Student: Here is the chemical problem. This patch of a bacterial tRNA-specific adenosine deaminase mixes oily and aromatic side chains with charged groups and exposed backbone. How can one small helical protein satisfy all of them? These are the two chains.
Target: MAKWPVSPPMQRALELARAAAAVGEVPVGAVVTRGGAVVGEGHNLTRSTSDPTAHAEIVAIRRAAEALGDERLTGCDLHVTLEPCAMCAGAIAHARIARLYYGAPDPKGGAVDHGARVFAHPQCLHVPQVYPGMGEGEAAQLLRGFFAERR
Starting binder: SKEEELEKLKERIRELLKELFGEDFLKRFKEEYKDSKLKNFDVDEVVELLEKDPYEFQNYMKMTRKFIKEFGGNKEIFKQIVKVAEEYFELKQ

Here is the predicted structure of the unmutated complex.
Amino acid sequence: MAKWPVSPPMQRALELARAAAAVGEVPVGAVVTRGGAVVGEGHNLTRSTSDPTAHAEIVAIRRAAEALGDERLTGCDLHVTLEPCAMCAGAIAHARIARLYYGAPDPKGGAVDHGARVFAHPQCLHVPQVYPGMGEGEAAQLLRGFFAERR
Amino acid sequence: SKEEELEKLKERIRELLKELFGEDFLKRFKEEYKDSKLKNFDVDEVVELLEKDPYEFQNYMKMTRKFIKEFGGNKEIFKQIVKVAEEYFELKQ
Repeated sequence: MAKWPVSPPMQRALELARAAAAVGEVPVGAVVTRGGAVVGEGHNLTRSTSDPTAHAEIVAIRRAAEALGDERLTGCDLHVTLEPCAMCAGAIAHARIARLYYGAPDPKGGAVDHGARVFAHPQCLHVPQVYPGMGEGEAAQLLRGFFAERR
Repeated sequence: SKEEELEKLKERIRELLKELFGEDFLKRFKEEYKDSKLKNFDVDEVVELLEKDPYEFQNYMKMTRKFIKEFGGNKEIFKQIVKVAEEYFELKQ
């Protein structure tokens, strides 16, 4: 599956992940679409902004909400290069994202199909449809390359 | 020809998917994912996605992988589907 074609929104998320790596951020990118059109995007900015919550998903969600003028992103899809952590899974649920597409799994820090499994929790009232693995080979390679440089 | 080889690979994928998705497996798969578009899973329609919407084909296959991992199924047939699909996408490129 790693050699299968990558969707245009995930290709864009991967481009954003590479841009993050180029400036020393963890290489995670995220794109929010509605009806196939990009309405918000971003990459990890935690170091650049001294904000421990500025994960790619949070940045993209905030930008999409601002662009649409709505706190609820119903009907939107989120495409992110790495499995969301518990914070971002909670944000995705609050935003009422309809579908989550994520790339690489994250057994250590992910909270969708690993760890906390936030969307399975009874307190999570809005659960997206979840589709793992789009572009996962390229996403995993970016992360491995980034951390290998930190010998 | 390239078109003839693509059709042969597509038909091989159809055969493998029909073997994987027997009546009982298909029923359990649809029931598990009844709150999504996967409730309408049909092998022939999914095979047509190889050409019409390869990203949606991938989504269906990745959900099938997840189901097999969590609930069982024929891993060998699934690995063959993945291999033939890789050949299809490489040739189409």

Tutor: Two binder helices do most of the work. Helix 4 runs past the target's Trp4, Tyr101, Tyr131 and Glu136, and helix 5 lies against its first residues, Met1 to Pro5. Keep in mind that the structures are computed, and each change is judged by a model's score for the interface, not by a laboratory measurement.

Student: The first step, on helix 4, puts phenylalanine in place of Pro54 and arginine in place of Phe57. Pro54 only grazes the target's Pro5, while Phe57 packs against its Trp4. What happens?

Tutor: The pair is predicted to be strongly deleterious, so the baseline stays. The model finds no reliable placement for either new side chain. Arginine brings charge where an aromatic ring met Trp4, which may be part of the trouble, but the two changes can't be separated.

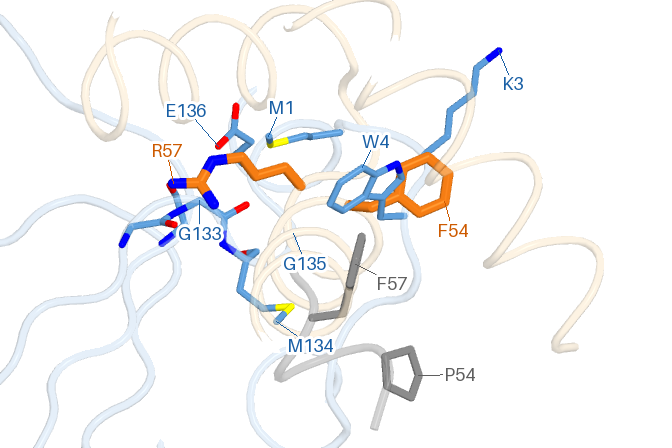
With the old side chains in gray, the new in orange and the target in blue, phenylalanine at 54 and arginine at 57 are laid onto the earlier pose near Trp4 and Met134. Here and below, any dashes link polar atoms that lie close in one sampled model; the description keeps to bonds found in a majority of the models.

Student: Next, valine replaces Met61, which touches the target's Trp4, and phenylalanine replaces Met63, which touches its Tyr131. Both are on helix 4.

Tutor: That is a poorer predicted binder, and neither change is kept. Both new residues hold their old contacts and Pro54 gains Pro5, but Gln58 loses Met134, and Lys62 and Arg65 lose Met1. Valine is smaller than methionine and phenylalanine more rigid, so the neighbors may settle less well.

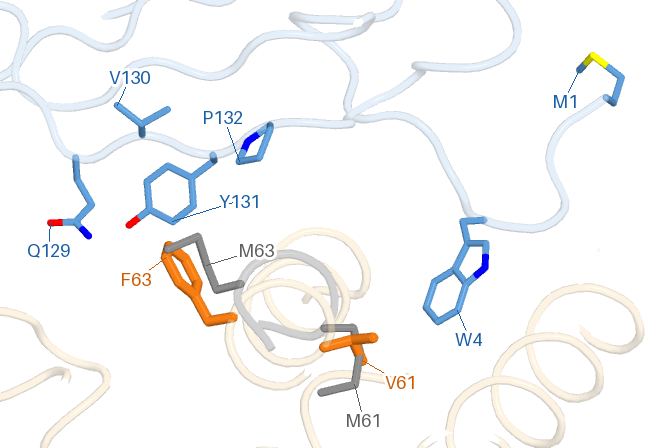
Valine at 61 and phenylalanine at 63, with target residues including Trp4, Tyr131 and Pro132.

Student: Now histidine in place of Gln58 and asparagine in place of Met63. Gln58 packs on the target's Trp4, Pro5 and Met134 and hydrogen-bonds to the backbone of Pro5; Met63 still sits on Tyr131.

Tutor: The modelled interface deteriorates badly, and the baseline is unchanged. No trustworthy pose emerges, so there are no new contacts to read. Asparagine is shorter and more polar than methionine, probably a weak match for Tyr131, though histidine may share the blame.

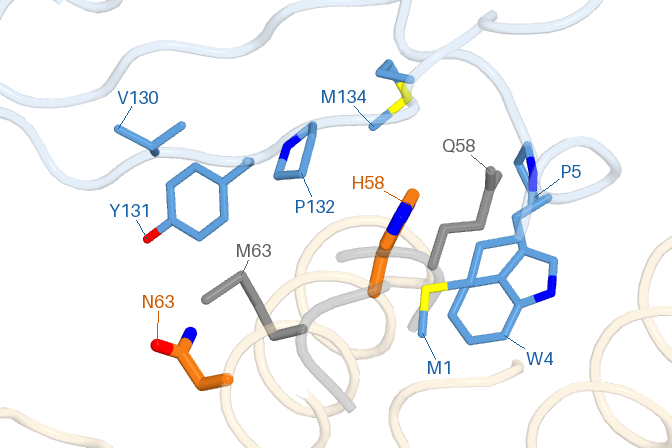
Histidine at 58 and asparagine at 63, with Trp4, Pro5, Tyr131 and Met134 among the target residues.

Student: What about phenylalanine in place of Asp35, a loop residue just within reach of the target's Gln129, together with leucine in place of Phe78, which packs on Met1 from helix 5?

Tutor: By the score the double change is far inferior, and it is dropped. Its binding pose is uncertain. Leucine is smaller than phenylalanine and has no ring, so it may cover Met1 less well, but the share of each change is unknown.

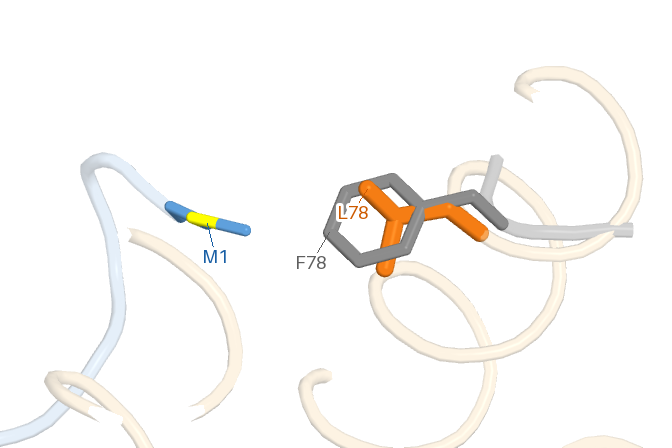
Leucine at 78, laid onto the earlier pose beside the target's Met1.

Student: Then a single change: glutamate in place of Asn59, a helix 4 residue packed against the target's Tyr101 and Tyr131.

Tutor: It is predicted to diminish binding sharply, so Asn59 remains. The model can't place the glutamate with confidence. It is longer than asparagine and charged, but the contacts don't show whether that is the cause.

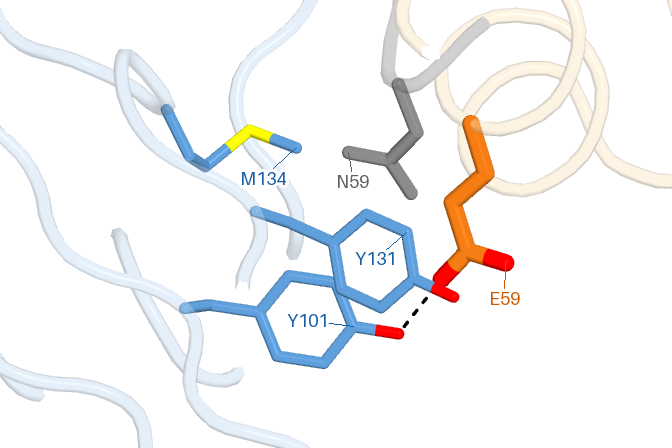
Glutamate at 59, with the target's Tyr101, Tyr131 and Met134.

Student: The next step takes phenylalanine in place of Arg65 and methionine in place of Glu86. Arg65 packs on the target's Met1 and forms a salt bridge with Glu136. Glu86, on helix 5, hydrogen-bonds to the backbone of Met1 and packs on Trp4.

Tutor: This is a much poorer predicted binder, and both original residues stay. Again no dependable pose results. Each change swaps a charged side chain for one that can't form a salt bridge, a plausible cause, though not one that separates the two.

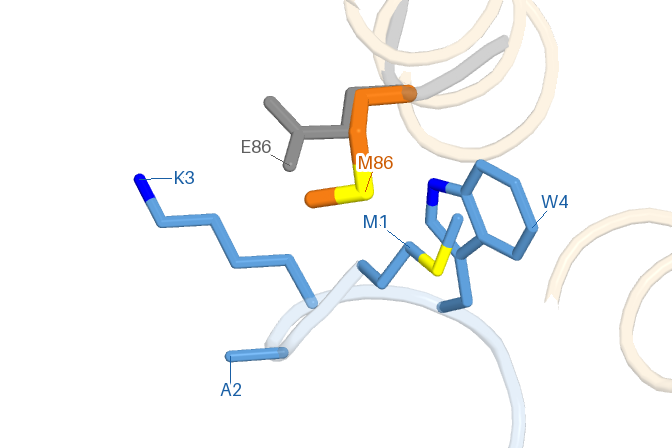
Methionine at 86, laid onto the earlier pose near the target's Met1, Ala2, Lys3 and Trp4.

Student: Suppose leucine replaces both Arg65 and Phe89. Arg65 has the contacts just described, and Phe89, on helix 5, packs on the target's Trp4 and Pro5.

Tutor: Strongly deleterious, the model predicts, and the baseline holds. The new residues have no reliable position. Leucine offers neither arginine's charge nor phenylalanine's ring, so either loss could matter.

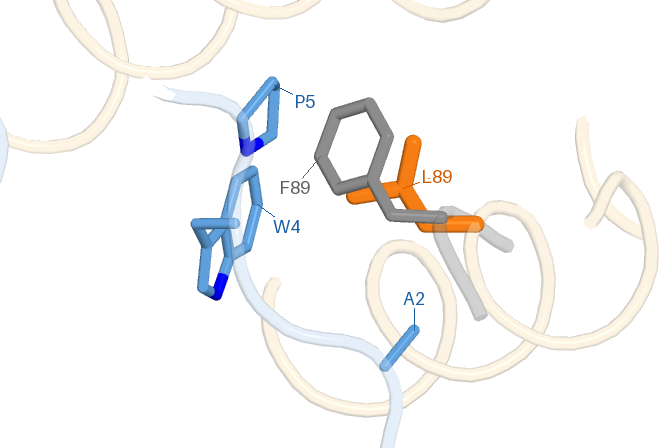
Leucine at 89, with the target's Ala2, Trp4 and Pro5.

Student: Glutamate in place of Asn59 returns, now joined by aspartate in place of Glu86. The old contacts are Tyr101 and Tyr131 for Asn59, and the backbone of Met1 plus Trp4 for Glu86.

Tutor: Together they are predicted to boost binding, and both join the baseline. Glu59 packs on and hydrogen-bonds to Tyr101, though it gives up Tyr131. Asp86 keeps its bond to the Met1 backbone and adds one to Trp4. Pro54 gains Pro5, and Lys62 gains Trp4. Glu59 alone fared badly, so the benefit depends on the company of Asp86; the contacts don't fully explain why, and Asp86 is never tried alone.

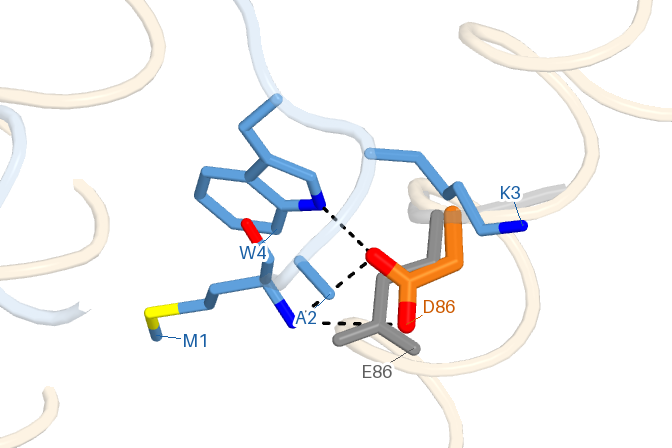
Aspartate at 86, with the target's Met1, Ala2, Lys3 and Trp4.

Student: Next, tryptophan in place of Phe57, the helix 4 residue that packs on the target's Trp4.

Tutor: The modelled interface improves, and Trp57 is carried forward. It still packs on Trp4, while Tyr55 gains Met134, Met63 gains Pro132 and Asp86 gains Met1. Tryptophan's larger aromatic surface probably suits this spot.

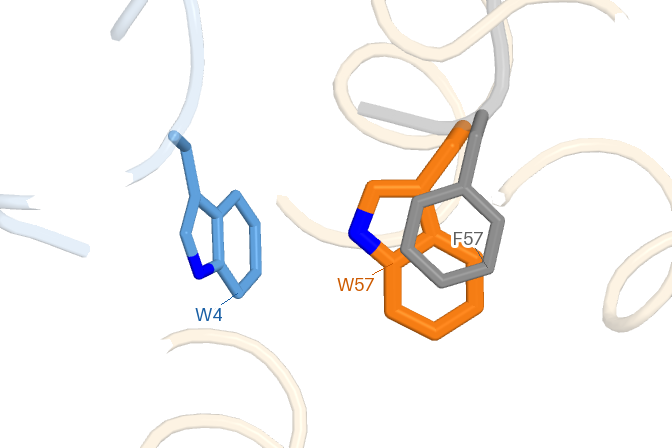
Tryptophan at 57 beside the target's Trp4.

Student: And lysine in place of Arg14, on helix 1, which has no steady contact with the target?

Tutor: It is predicted to be neutral, and Arg14 is retained. Lysine makes no steady contact either, and the positive charge is preserved.

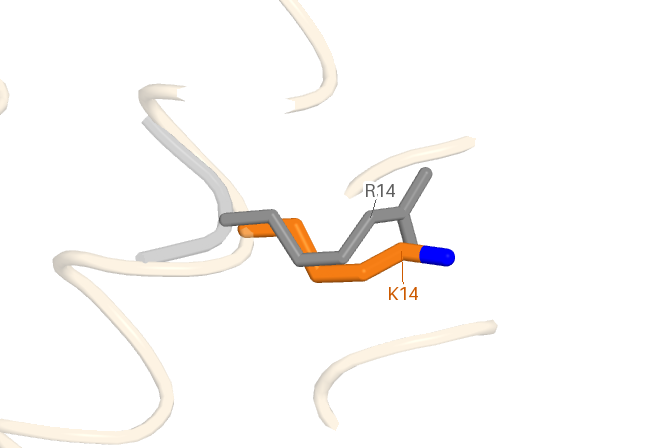
Lysine at 14, with no target residue close enough to be drawn.

Student: Back on helix 5, arginine replaces Phe78 and asparagine replaces Phe89. Phe78 packs on the target's Met1, and Phe89 now touches Lys3, Trp4 and Pro5.

Tutor: The score puts this pair far below the baseline, which stands. No firm pose is found. Both changes trade an oily ring for a polar or charged group, likely a poor exchange here, although their effects can't be told apart.

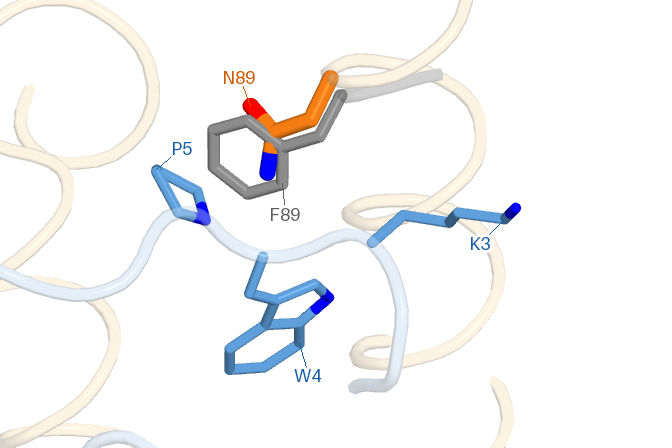
Asparagine at 89, laid onto the earlier pose near the target's Lys3, Trp4 and Pro5.

Student: Methionine in place of Arg65 is tried alone, then. Arg65 still packs on the target's Met1 and pairs with Glu136.

Tutor: Alone, it is predicted to weaken binding severely, so Arg65 stays. Met65 keeps Met1 but can't form the salt bridge. Lys62 also loses Trp4 and its hydrogen bond to the Gly133 backbone, and Met63 loses Pro132. The missing positive charge is the likeliest reason.

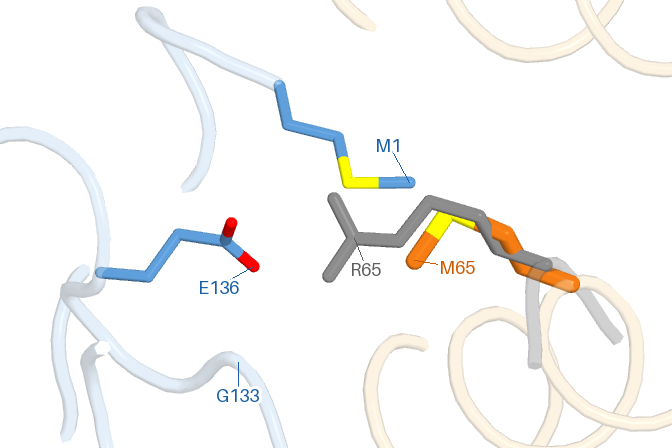
Methionine at 65, with the target's Met1, Gly133 and Glu136.

Student: Does tryptophan suit position 55 too? It would replace Tyr55, which packs on the target's Pro5, Val6, Ser7, Pro8 and Met134.

Tutor: Here it is a far poorer predicted binder, and Tyr55 remains. The model gives no dependable pose. Tryptophan is bulkier than tyrosine and may not fit among so many neighbors.

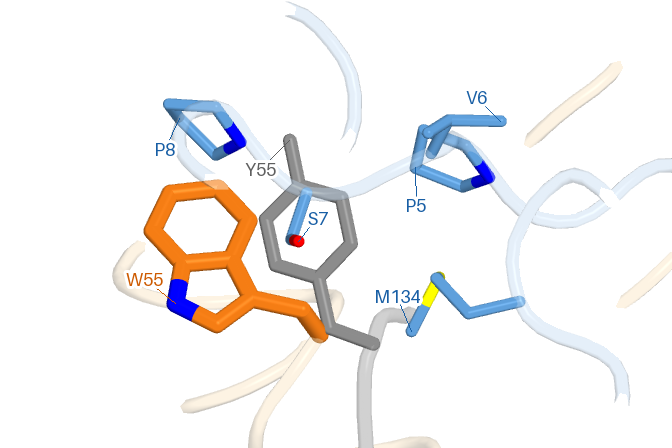
Tryptophan at 55, with the target's Pro5, Val6, Ser7, Pro8 and Met134.

Student: Now phenylalanine in place of Trp57 and alanine in place of Glu59. Trp57 packs on the target's Trp4; Glu59 hydrogen-bonds to Tyr101 and packs on Tyr101 and Tyr131.

Tutor: The modelled interface is much worse, and neither change is accepted. Phe57 still meets Trp4, but Ala59 reaches only Tyr131. Gln58 gains Pro5, while Asp35's backbone loses its hydrogen bond to Gln129, Lys62 loses Trp4 and Asp86 loses Met1. Alanine's side chain can't hydrogen-bond to Tyr101, a likely contributor, but the changes came together.

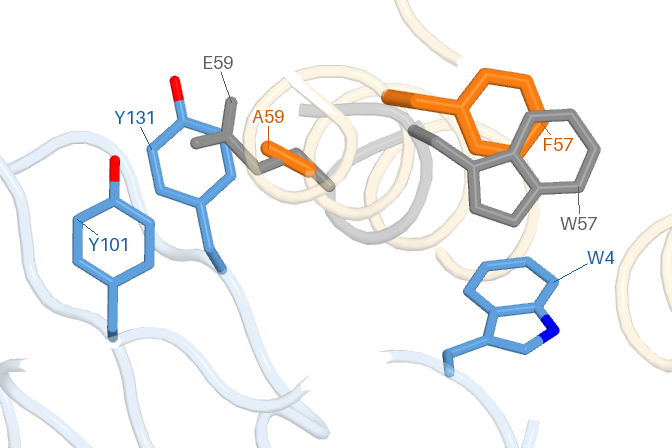
Phenylalanine at 57 and alanine at 59, with the target's Trp4, Tyr101 and Tyr131.

Student: Consider tyrosine in place of Lys62 on helix 4. The lysine packs on the target's Met1, Trp4, Pro132 and Gly133, hydrogen-bonds to the Gly133 backbone and forms a salt bridge with Glu136.

Tutor: Tyrosine is superior by the score and enters the baseline. It keeps Met1, Pro132, Gly133 and the backbone hydrogen bond, but loses Trp4 and the salt bridge, and Met63 loses Pro132. An aromatic ring may suit Met1 and Pro132 better, though the contact changes alone would not foretell a gain.

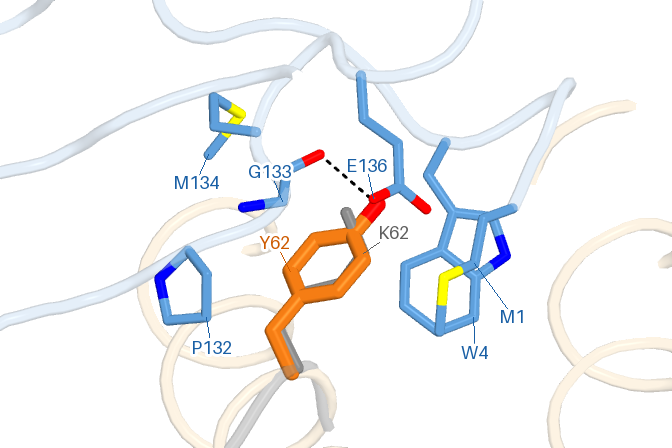
Tyrosine at 62, with target residues including Met1, Pro132, Gly133 and Glu136.

Student: What of tyrosine in place of Phe89, which packs on the target's Lys3, Trp4 and Pro5?

Tutor: No real difference is predicted, and Phe89 is kept. Tyr89 touches the same three residues, so the added hydroxyl seems to be tolerated without helping.

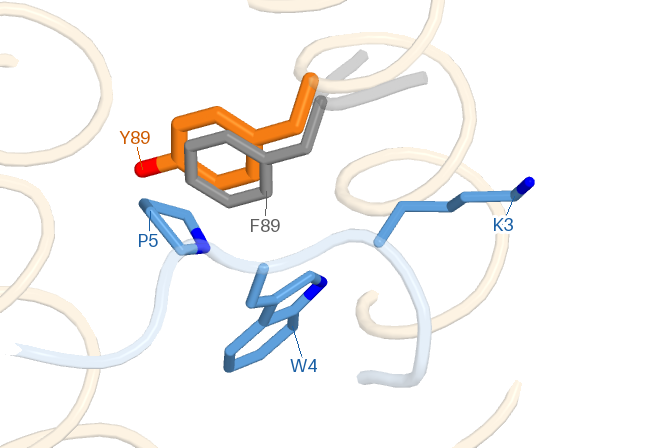
Tyrosine at 89, with the target's Lys3, Trp4 and Pro5.

Student: And methionine in place of Gln58, which packs on the target's Trp4 and Met134 and hydrogen-bonds to the Pro5 backbone?

Tutor: It is predicted to be deleterious, so Gln58 stays. Met58 packs on Trp4, Pro5 and Met134, Tyr62 gains Trp4 and Met134, and Asp86 gains a hydrogen bond to the Ala2 backbone. Against that, Pro54 loses Pro5 and Lys66 loses its packing on Asp113. Methionine can't replace glutamine's own hydrogen bond, which probably outweighs the extra packing.

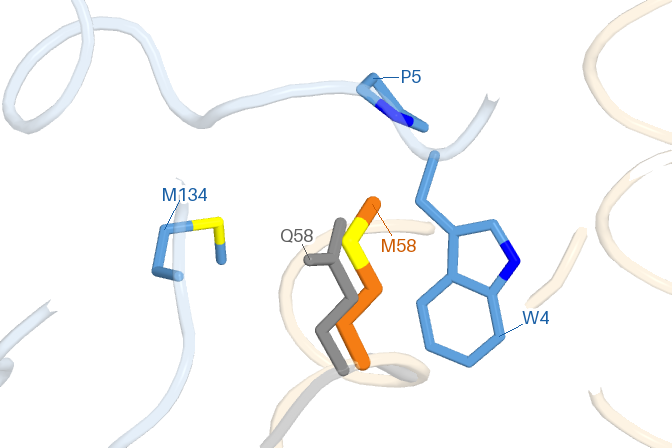
Methionine at 58, with the target's Trp4, Pro5 and Met134.

Student: Which design comes out best overall?

Tutor: The baseline with Trp57, Glu59, Tyr62 and Asp86, which is predicted to be far better than the start.
Best design: SKEEELEKLKERIRELLKELFGEDFLKRFKEEYKDSKLKNFDVDEVVELLEKDPYEWQEYMYMTRKFIKEFGGNKEIFKQIVKVADEYFELKQ

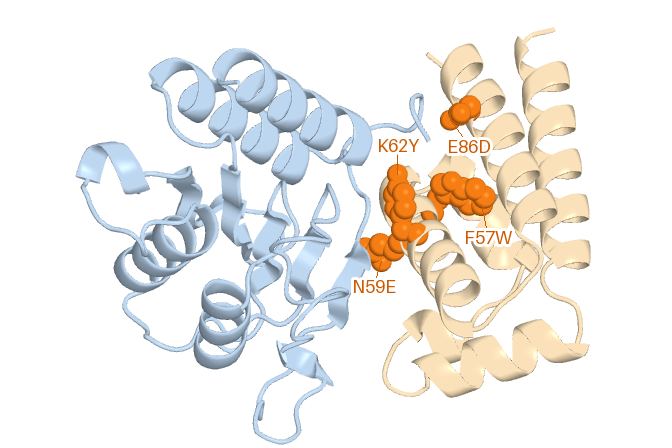
The whole complex, target pale blue and binder pale orange, with the side chains that differ from the start as orange spheres.

Student: So what does this target want from a binder?

Tutor: The predictions favor aromatic side chains against its first residues: tryptophan at 57, tyrosine at 62, and phenylalanine or tyrosine at 89. Phe78 also looks worth keeping, though its replacements were tested only in pairs. Size matters as well, since position 55 favors tyrosine over tryptophan.

Polar groups need specific partners. Position 65 wants arginine facing Glu136, and methionine there fares badly even alone. Position 58 wants glutamine for the Pro5 backbone. Glutamate at 59 is favored with aspartate at 86, but not with glutamate there. Methionines at 61 and 63 are the safer choice, on evidence from paired changes only.

What to avoid is removing the charge at 65, or trading the rings at 57, 78 and 89 for polar or charged groups, though that second warning rests on paired changes. Position 14, away from the interface, tolerates lysine for arginine. Whether any of these designs truly binds remains to be measured.